# Reading an antibody interface with peptidyl-tRNA hydrolase

The starting design was an antibody Fv set against a patch of helix, strand and loop on peptidyl-tRNA hydrolase. All structures and binding effects described here are model predictions, and experiments might show something different.

Target: MKQAIVARADLGMGRGKLAAQVAHASLSAYEDTDSQTRKRWKGEGQKKVVLKANGESELFQLADKAERAGIPHAIIRDAGHTQLDPGTVTALAVGPADDESVDRVTGDLSLY

Starting design: VH: QITLKESGPTLVKPTQTLTLTCTVSGFSLTRVEMHWIRQPPGKALEWLGVIEKDGDTDYNAAFMSRLTITKDNSKNQVVLTMNNMDPVDTATYYCARASSWIPSAPYWGQGTLVTVSS VL: DIQMTQSPSSLSASVGDRVTITCKASQDVSRFLAWYQQKPGKAPKLLIYDAKYLKTGVPDRFSGSGYGTDFTFTISSLQPEDIATYFCQQSYKLPWTFGQGTKLEIK

Folding the sequences together gives this model.
């Protein structure tokens, strides 16, 4: 099982901001996950991969794929506490789910 | 595929209670919020209320004294109850689903017209 | 409550014309503005979310722009199947509020 977290590389986020957005995405997608899948993913070590995207449109397309496939997911929108406009999409988490399911959504993306 | 369908009476007398059921398929009610929205003939849509993933509700202040939204996750049903119906409540009633990345309503039921008259 | 005001209330245009509809919010709604198409006897169909993004499967002749209080919806080349009522909706705050609609007809 794994969770893929897709972060906006084009925003030029600093390492701390990126880490915080990845953490938000991971938690929110976990909250979208049923209790049995949560237990299994945690028991297996909570595998995560961080991937990159270059725009909001790409994240929305991936979220649409995840929703149609019934895979846990969450989009993170910035609250406006930084130089980003309020509502700017910064990250998407897909899963936790089986590796094949996650790869059908995010398998073409590069590691961050 | 995601589907939503409203069902219930199409004719209600003034003062009676309206009960409408939205039956859903293709997703779990534990993962989404569900909205009720109505449209009086020839008029703008009016938001009635929402039931969230955890069962918490928010209602439009204009209707909150006579409006209740409940759900049964195991039956895939969301229920609207509206007391003390009046002819001005004549409208098409819709259930609608938000999504995690679209903060509006990408999915709607077909709607059901409810006429309130003597 | 946030009031949504559309202009015009009705519009008649020819096939191939560029059509523009505007929506004004009484308060700042940021990017949280959607556009819907509704045909008689049918449920609303979401076309545009976050002011400018097309819902999957919506033709690219539809577009939206704006931020804050002033929003624009455009059909770049009107088609016969575009006969409908169009309306905006803010989702910045509950209650969700909707424009009164713009009825679009073909000459």
């Amino acid at each position: 099982m794994k969770q893929a977290i897709v972060a906006r590389a084009d925003l030029g986020m600093g390492r701390g901001k990126l880490a915080a957005q990845v953490a938000h995405a991971s938690l929110s997608a976990y909250e979208d996950t049923d209790s049995q899948t949560r237990k299994r993913w945690k028991g297996e070590g909570q595998k995560k991969v961080v991937l990159k995207a270059n725009g909001e449109s790409e994240l929305f397309q991936l979220a649409d794929k995840a929703e149609r496939a019934g895979i846990p997911h969450a989009i993170i929108r910035d609250a406006g506490h930084t130089q980003l406009d309020p509502g700017t999409v910064t990250a998407l988490a897909v899963g936790p789910a089986d590796d094949e399911s996650v790869d059908r959504v995010t398998g073409d993306l590069s590691l961050y | 595929q995601i589907t939503l369908k409203e069902s219930g009476p199409t004719l209600v007398k003034p003062t009676q209670t309206l009960t409408l059921t939205c039956t859903v398929s293709g997703f779990s009610l534990t993962r989404v919020e569900m909205h009720w929205i109505r449209q009086p003939p020839g008029k703008a849509l009016e938001w009635l209320g929402v039931i969230e993933k955890d069962g918490d509700t928010d209602y439009n202040a204009a209707f909150m004294s006579r409006l209740t939204i409940t759900k049964d996750n195991s039956k895939n049903q969301v229920v609207l109850t509206m007391n003390n119906m009046d002819p001005v409540d004549t409208a098409t009633y819709y259930c609608a689903r938000a999504s995690s990345w679209i903060p509006s309503a990408p999915y709607w039921g077909q709607g059901t017209l409810v006429t309130v008259s003597s | 409550d946030i009031q949504m005001t559309q202009s015009p209330s009705s519009l008649s245009a020819s096939v191939g014309d560029r059509v523009t509809i505007t929506c004004k919010a009484s308060q700042d709604v940021s990017r949280f503005l959607a556009w819907y198409q509704q045909k008689p006897g049918k449920a609303p169909k979401l076309l545009i979310y976050d002011a400018k993004y097309l819902k999957t499967g919506v033709p690219d002749r539809f577009s939206g722009s704006g931020y804050g209080t002033d929003f624009t919806f455009t059909i770049s080349s009107l088609q016969p199947e575009d006969i409908a009522t169009y309306f905006c909706q803010q989702s910045y705050k509950l209650p969700w509020t909707f424009g009164q609609g713009t009825k679009l007809e073909i000459k």

Binder residues carry H: or L: for the heavy or light chain, each numbered sequentially, and target residues have no prefix.

At the centre, H:W101 of CDR-H3 lay across F60, A63, D64, E67 and I75. Salt bridges surrounded it: H:R31 to D32, H:R97 to E67, L:R31 to E56 and L:D50 to R77. L:Y49 and L:Y53 both leaned on F60. Each step was made from, and compared with, the best design so far, called the parent.

## Step 1: H:S100N

H:S100 in CDR-H3 formed a hydrogen bond with H73. With asparagine there, the design ranked higher and became the parent. The amide bonded to both D32 and the backbone of H73, suggesting that a longer polar side chain could bridge the two.

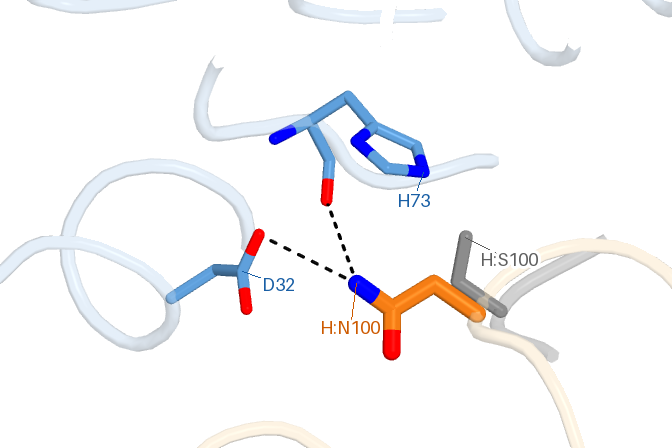
H:S100N beside D32 and H73, with the old side chain gray, the new one orange and target residues blue. Each close-up shows one of several predicted models, with close polar atoms joined by dashes; the discussion ignores those that don't recur across predictions.

## Step 2: L:R31S

L:R31 in CDR-L1 paired with E56, rested on G87 and bonded to its backbone, while lying near the like charge of R77. Serine came out far behind in the prediction and was dropped. The variant could not be placed reliably, but serine is probably too short to replace those contacts.

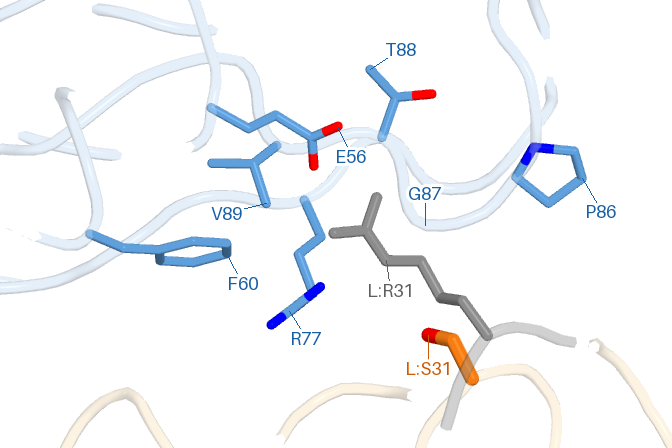
L:R31S with E56, F60, R77 and the loop from P86 to V89.

## Step 3: H:Y107F

H:Y107 in CDR-H3 lay against E67. Removing its hydroxyl left the ranking about level, and the parent stayed. Phenylalanine met E67 too, so the ring seemed sufficient in this design.

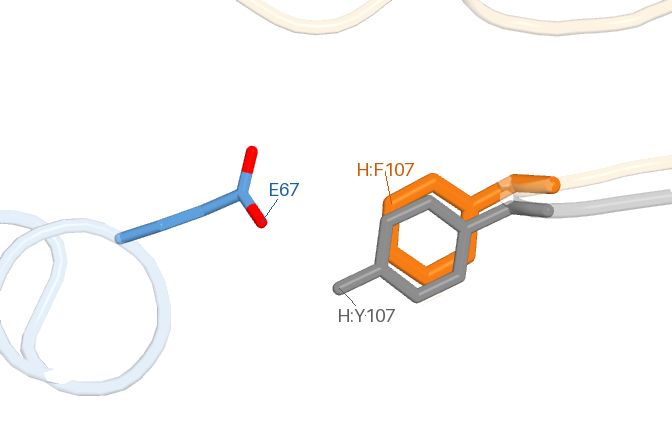
H:Y107F beside E67.

## Step 4: H:N100L

Leucine replaced the asparagine linking D32 to the H73 backbone. The variant ranked far lower and was discarded. Leucine only grazed both residues, and H:R31 lost its bond to the D32 backbone. The two side chains are similar in size, which points to lost hydrogen bonding as the cause.

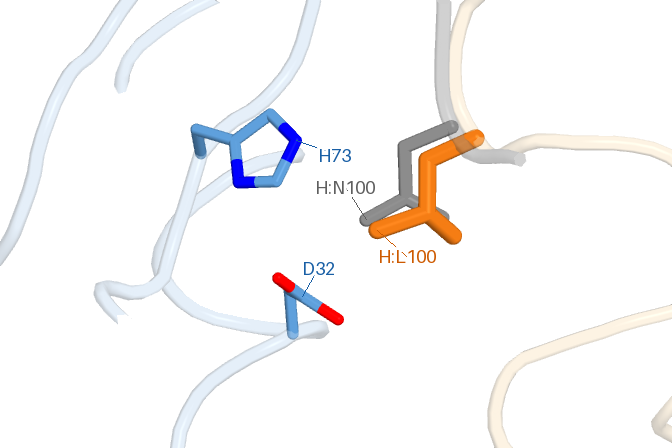
H:N100L beside D32 and H73.

## Step 5: H:R31T

In the parent, H:R31 of CDR-H1 made a salt bridge with D32 and bonded to the backbones of D32, G70 and I71. Threonine came out behind, so arginine stayed. The short side chain hardly reached D32, and H:N100 lost its bond to H73. H:K53 picked up a salt bridge with D32, apparently without making up the difference.

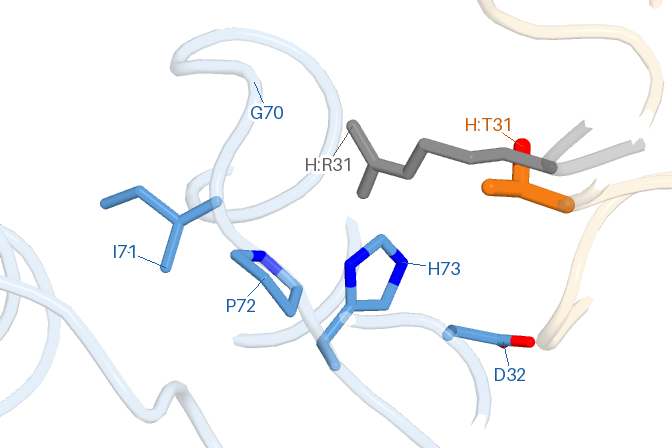
H:R31T with D32 and the stretch from G70 to H73.

## Step 6: H:R31T/H:T57K

The same substitution beside D32 was combined with one at H:T57, a CDR-H2 residue with no lasting target contact. The pair ranked lower and was not kept. H:T31 rested on D32 and H:K53 again formed its salt bridge, but H:K57 found no steady partner. The missing arginine was the likeliest cause, given step 5.

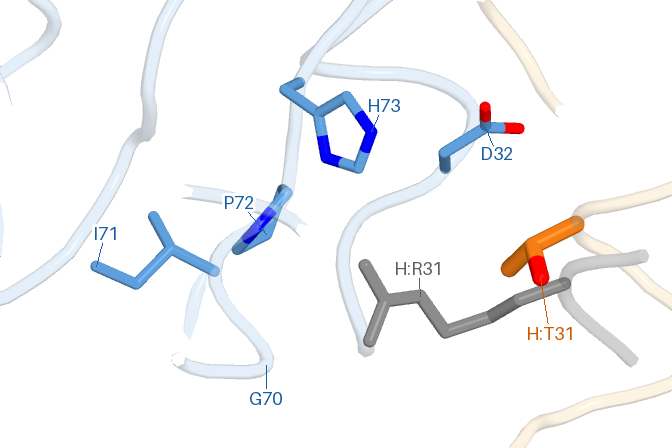
H:R31T near D32, G70, I71, P72 and H73.

## Step 7: L:Y49R

L:Y49, a framework residue, set its ring against F60. Arginine put the design far behind, and the parent was retained. No dependable bound arrangement emerged. Plausibly, a flexible charged group was a poor replacement for a ring beside hydrophobic F60.

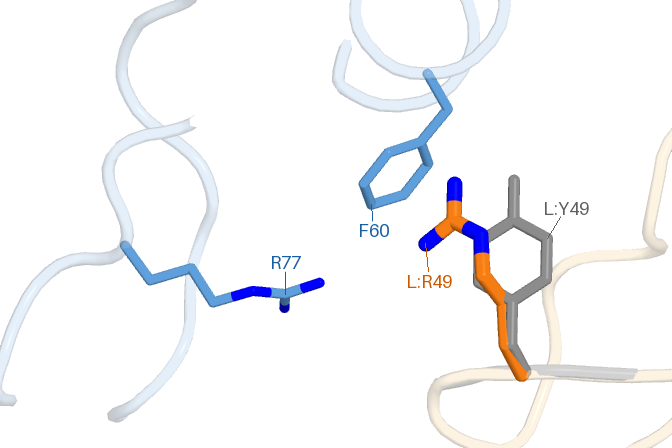
L:Y49R laid onto the parent's pose, with F60 and R77.

## Step 8: L:S30T/L:Y49F

L:S30 in CDR-L1 bonded to the backbone of P86, while L:Y49 touched F60. Together the substitutions came out ahead, and both joined H:S100N in the new parent.

L:F49 stayed against F60, L:T30 merely brushed P86, and L:Y53 lost contact with S57. These contacts do not explain the gain. A less polar ring may suit F60, but neither substitution was tested alone.

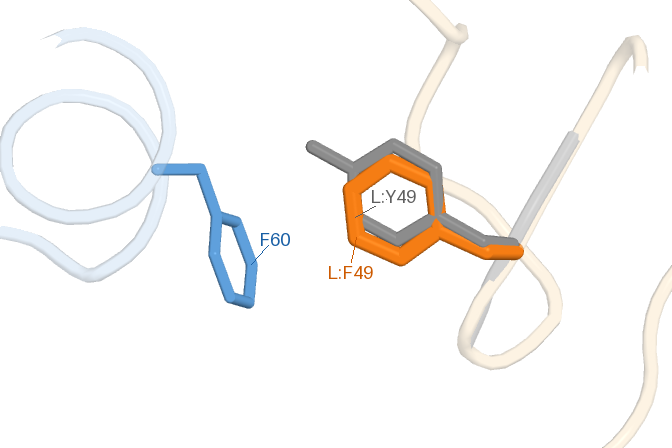
L:Y49F beside F60.

## Step 9: L:F49Y/L:A51G

L:F49, on F60, reverted to tyrosine, and glycine replaced L:A51, a CDR-L2 residue without a steady target contact. This version ranked lower and was set aside. Tyrosine still met F60 and glycine gained no contact, while H:Y107 lost its packing against E67. The result fits a preference for phenylalanine, although glycine could also have loosened the loop.

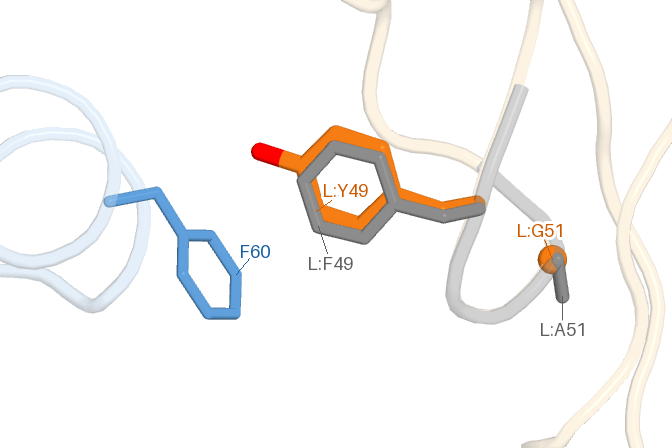
L:F49Y/L:A51G with F60.

## Step 10: L:Y53V/L:T56G

In CDR-L2, L:Y53 lay against E56 and F60 and hydrogen-bonded to E56, while L:T56 bonded to D64. The smaller residues fell behind in the prediction, and neither was kept. Valine held only F60, glycine left D64, and L:R31 lost its bond to G87. The lost hydrogen bonds probably mattered, though each substitution's share is unknown.

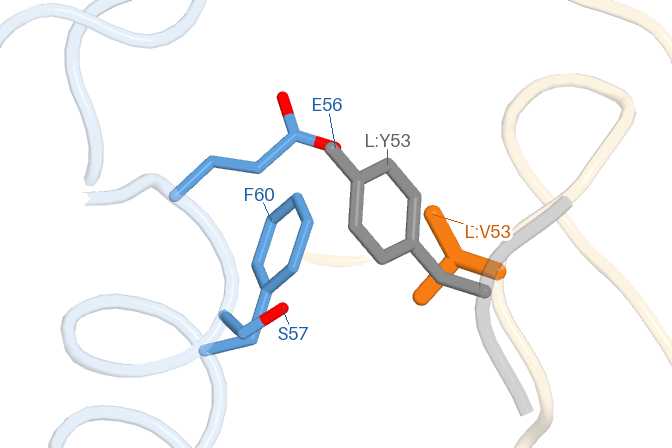
L:Y53V with E56, S57 and F60.

## Step 11: H:R31T

Threonine was tried in the updated parent, where H:R31 held D32 through a salt bridge and a bond to its backbone. It ranked lower and was again dropped. Only a glancing contact with D32 remained, consistent with a need for arginine's reach and charge.

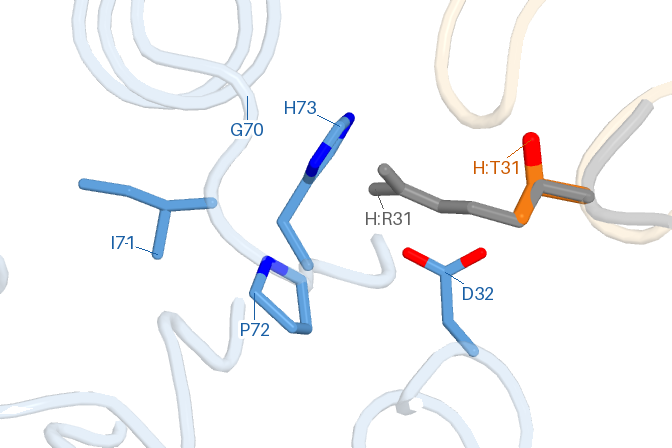
H:R31T beside D32 and residues G70 to H73.

## Step 12: H:R31L/L:R31W

Hydrophobic residues replaced two arginines, H:R31 at D32 and L:R31 at E56 and G87. The design came out far behind and went no further.

The binder shifted, with H:L31 on G70 and L:W31 against R77, A79, P86 and G87. H:K53 paired with D32, and H:S99 and the H:N100 backbone bonded to E67, but H:Y107 let go of E67 and H:P103 came off R77. The new contacts apparently could not compensate for the arginines' salt bridges.

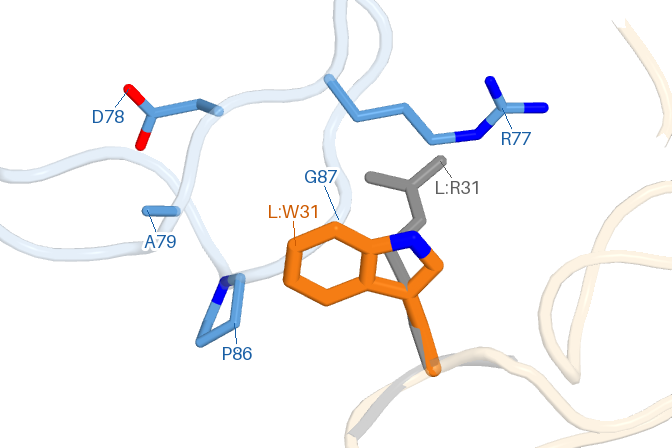
L:R31W with R77, D78, A79, P86 and G87, the parent laid onto the new pose.

## Step 13: L:T30N/L:Y53E

L:T30 lightly touched P86, and L:Y53 engaged E56 and F60. Ranking far lower, this pair left the parent in place. Asparagine only skimmed P86 and G87, and L:F32 lost contact with G87. Glutamate still met F60 and bonded to S57, but put a negative charge near E56. Repulsion is a likely explanation, though this step did not isolate it.

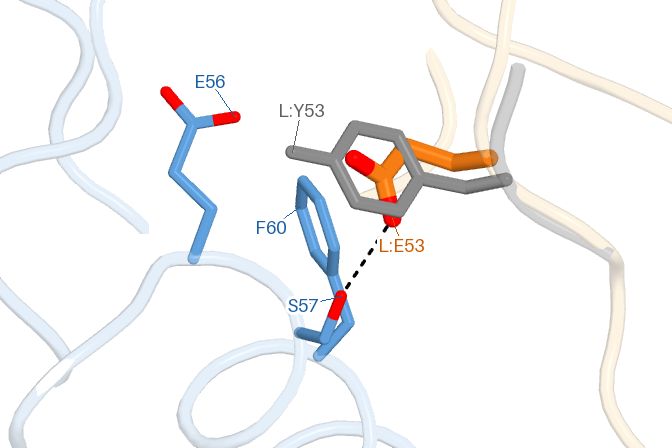
L:Y53E with E56, S57 and F60.

## Step 14: H:N100I/L:F49W

H:N100 bridged D32 and H73, and L:F49 sat on F60. The prediction placed the double substitution far behind, so it was discarded. Its binding geometry was too uncertain to read. Isoleucine, like leucine, lacks asparagine's hydrogen-bonding amide, and tryptophan may have been too bulky, but the effects cannot be separated.

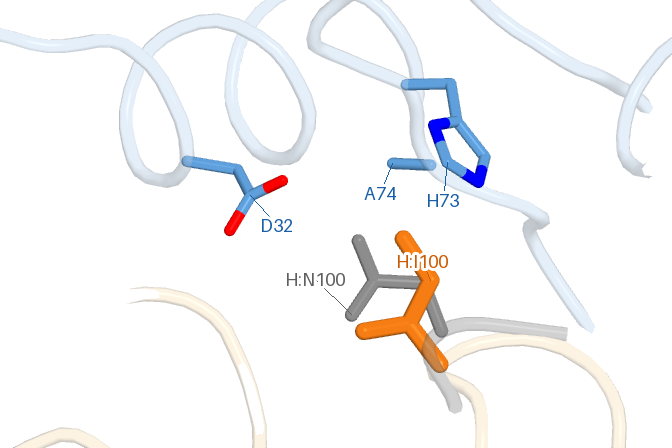
H:N100I with D32, H73 and A74.

## Step 15: H:Y107F/L:R31L

In this parent, H:Y107 both touched and hydrogen-bonded to E67, while L:R31 linked E56 and G87. The variant ranked far lower and was not adopted. Leucine kept only packing on G87, and phenylalanine scarcely reached E67 and R68. L:Y67 gained contact with P86, but H:P103 left R77, and L:F32 left both R77 and G87. Since H:Y107F alone had changed little in an earlier parent, suspicion falls mainly on losing L:R31.

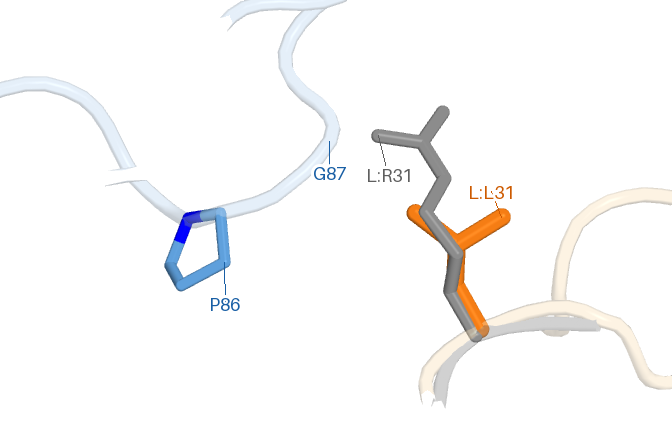
L:R31L with P86 and G87, the parent laid onto the new pose.

## The best design

The design from step 8, carrying H:S100N/L:S30T/L:Y49F, was the best overall. It ranked far higher than the start, and its interface was predicted with confidence.

Final design: VH: QITLKESGPTLVKPTQTLTLTCTVSGFSLTRVEMHWIRQPPGKALEWLGVIEKDGDTDYNAAFMSRLTITKDNSKNQVVLTMNNMDPVDTATYYCARASNWIPSAPYWGQGTLVTVSS VL: DIQMTQSPSSLSASVGDRVTITCKASQDVTRFLAWYQQKPGKAPKLLIFDAKYLKTGVPDRFSGSGYGTDFTFTISSLQPEDIATYFCQQSYKLPWTFGQGTKLEIK

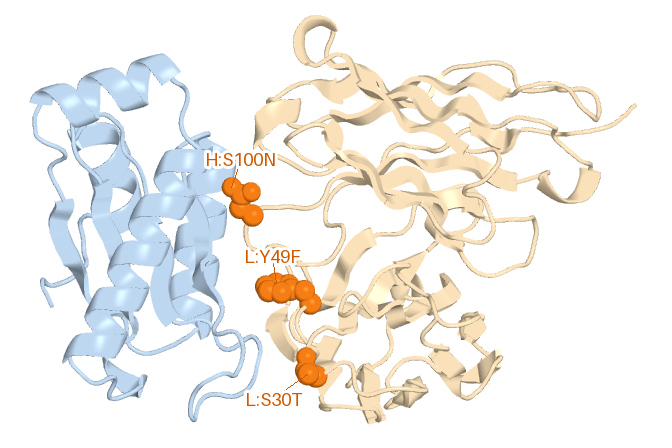
The final complex, with the target pale blue, the binder pale orange and side chains that differ from the start as orange spheres.

## What this target wants

The predictions favor an aromatic centre around F60, bordered by partners for the target's charged groups. H:W101 carried that centre, with H:R97 on E67 and L:D50 on R77, although none of the three was varied.

At the edges, they favor arginine at H:31 for D32 and at L:31 for E56 and G87, since every variant lacking either ranked lower. At H:100, they prefer asparagine's amide, which reached both D32 and H73. They lean toward phenylalanine at L:49 together with threonine at L:30, and toward keeping the hydrogen bonds of L:Y53 and L:T56, though that evidence came from paired substitutions. The hydroxyl of H:Y107 appeared less important.

For predicted binding, the choices to avoid are short or hydrophobic replacements for either R31, aliphatic residues at H:100, arginine at L:49 and probably a negative charge beside E56.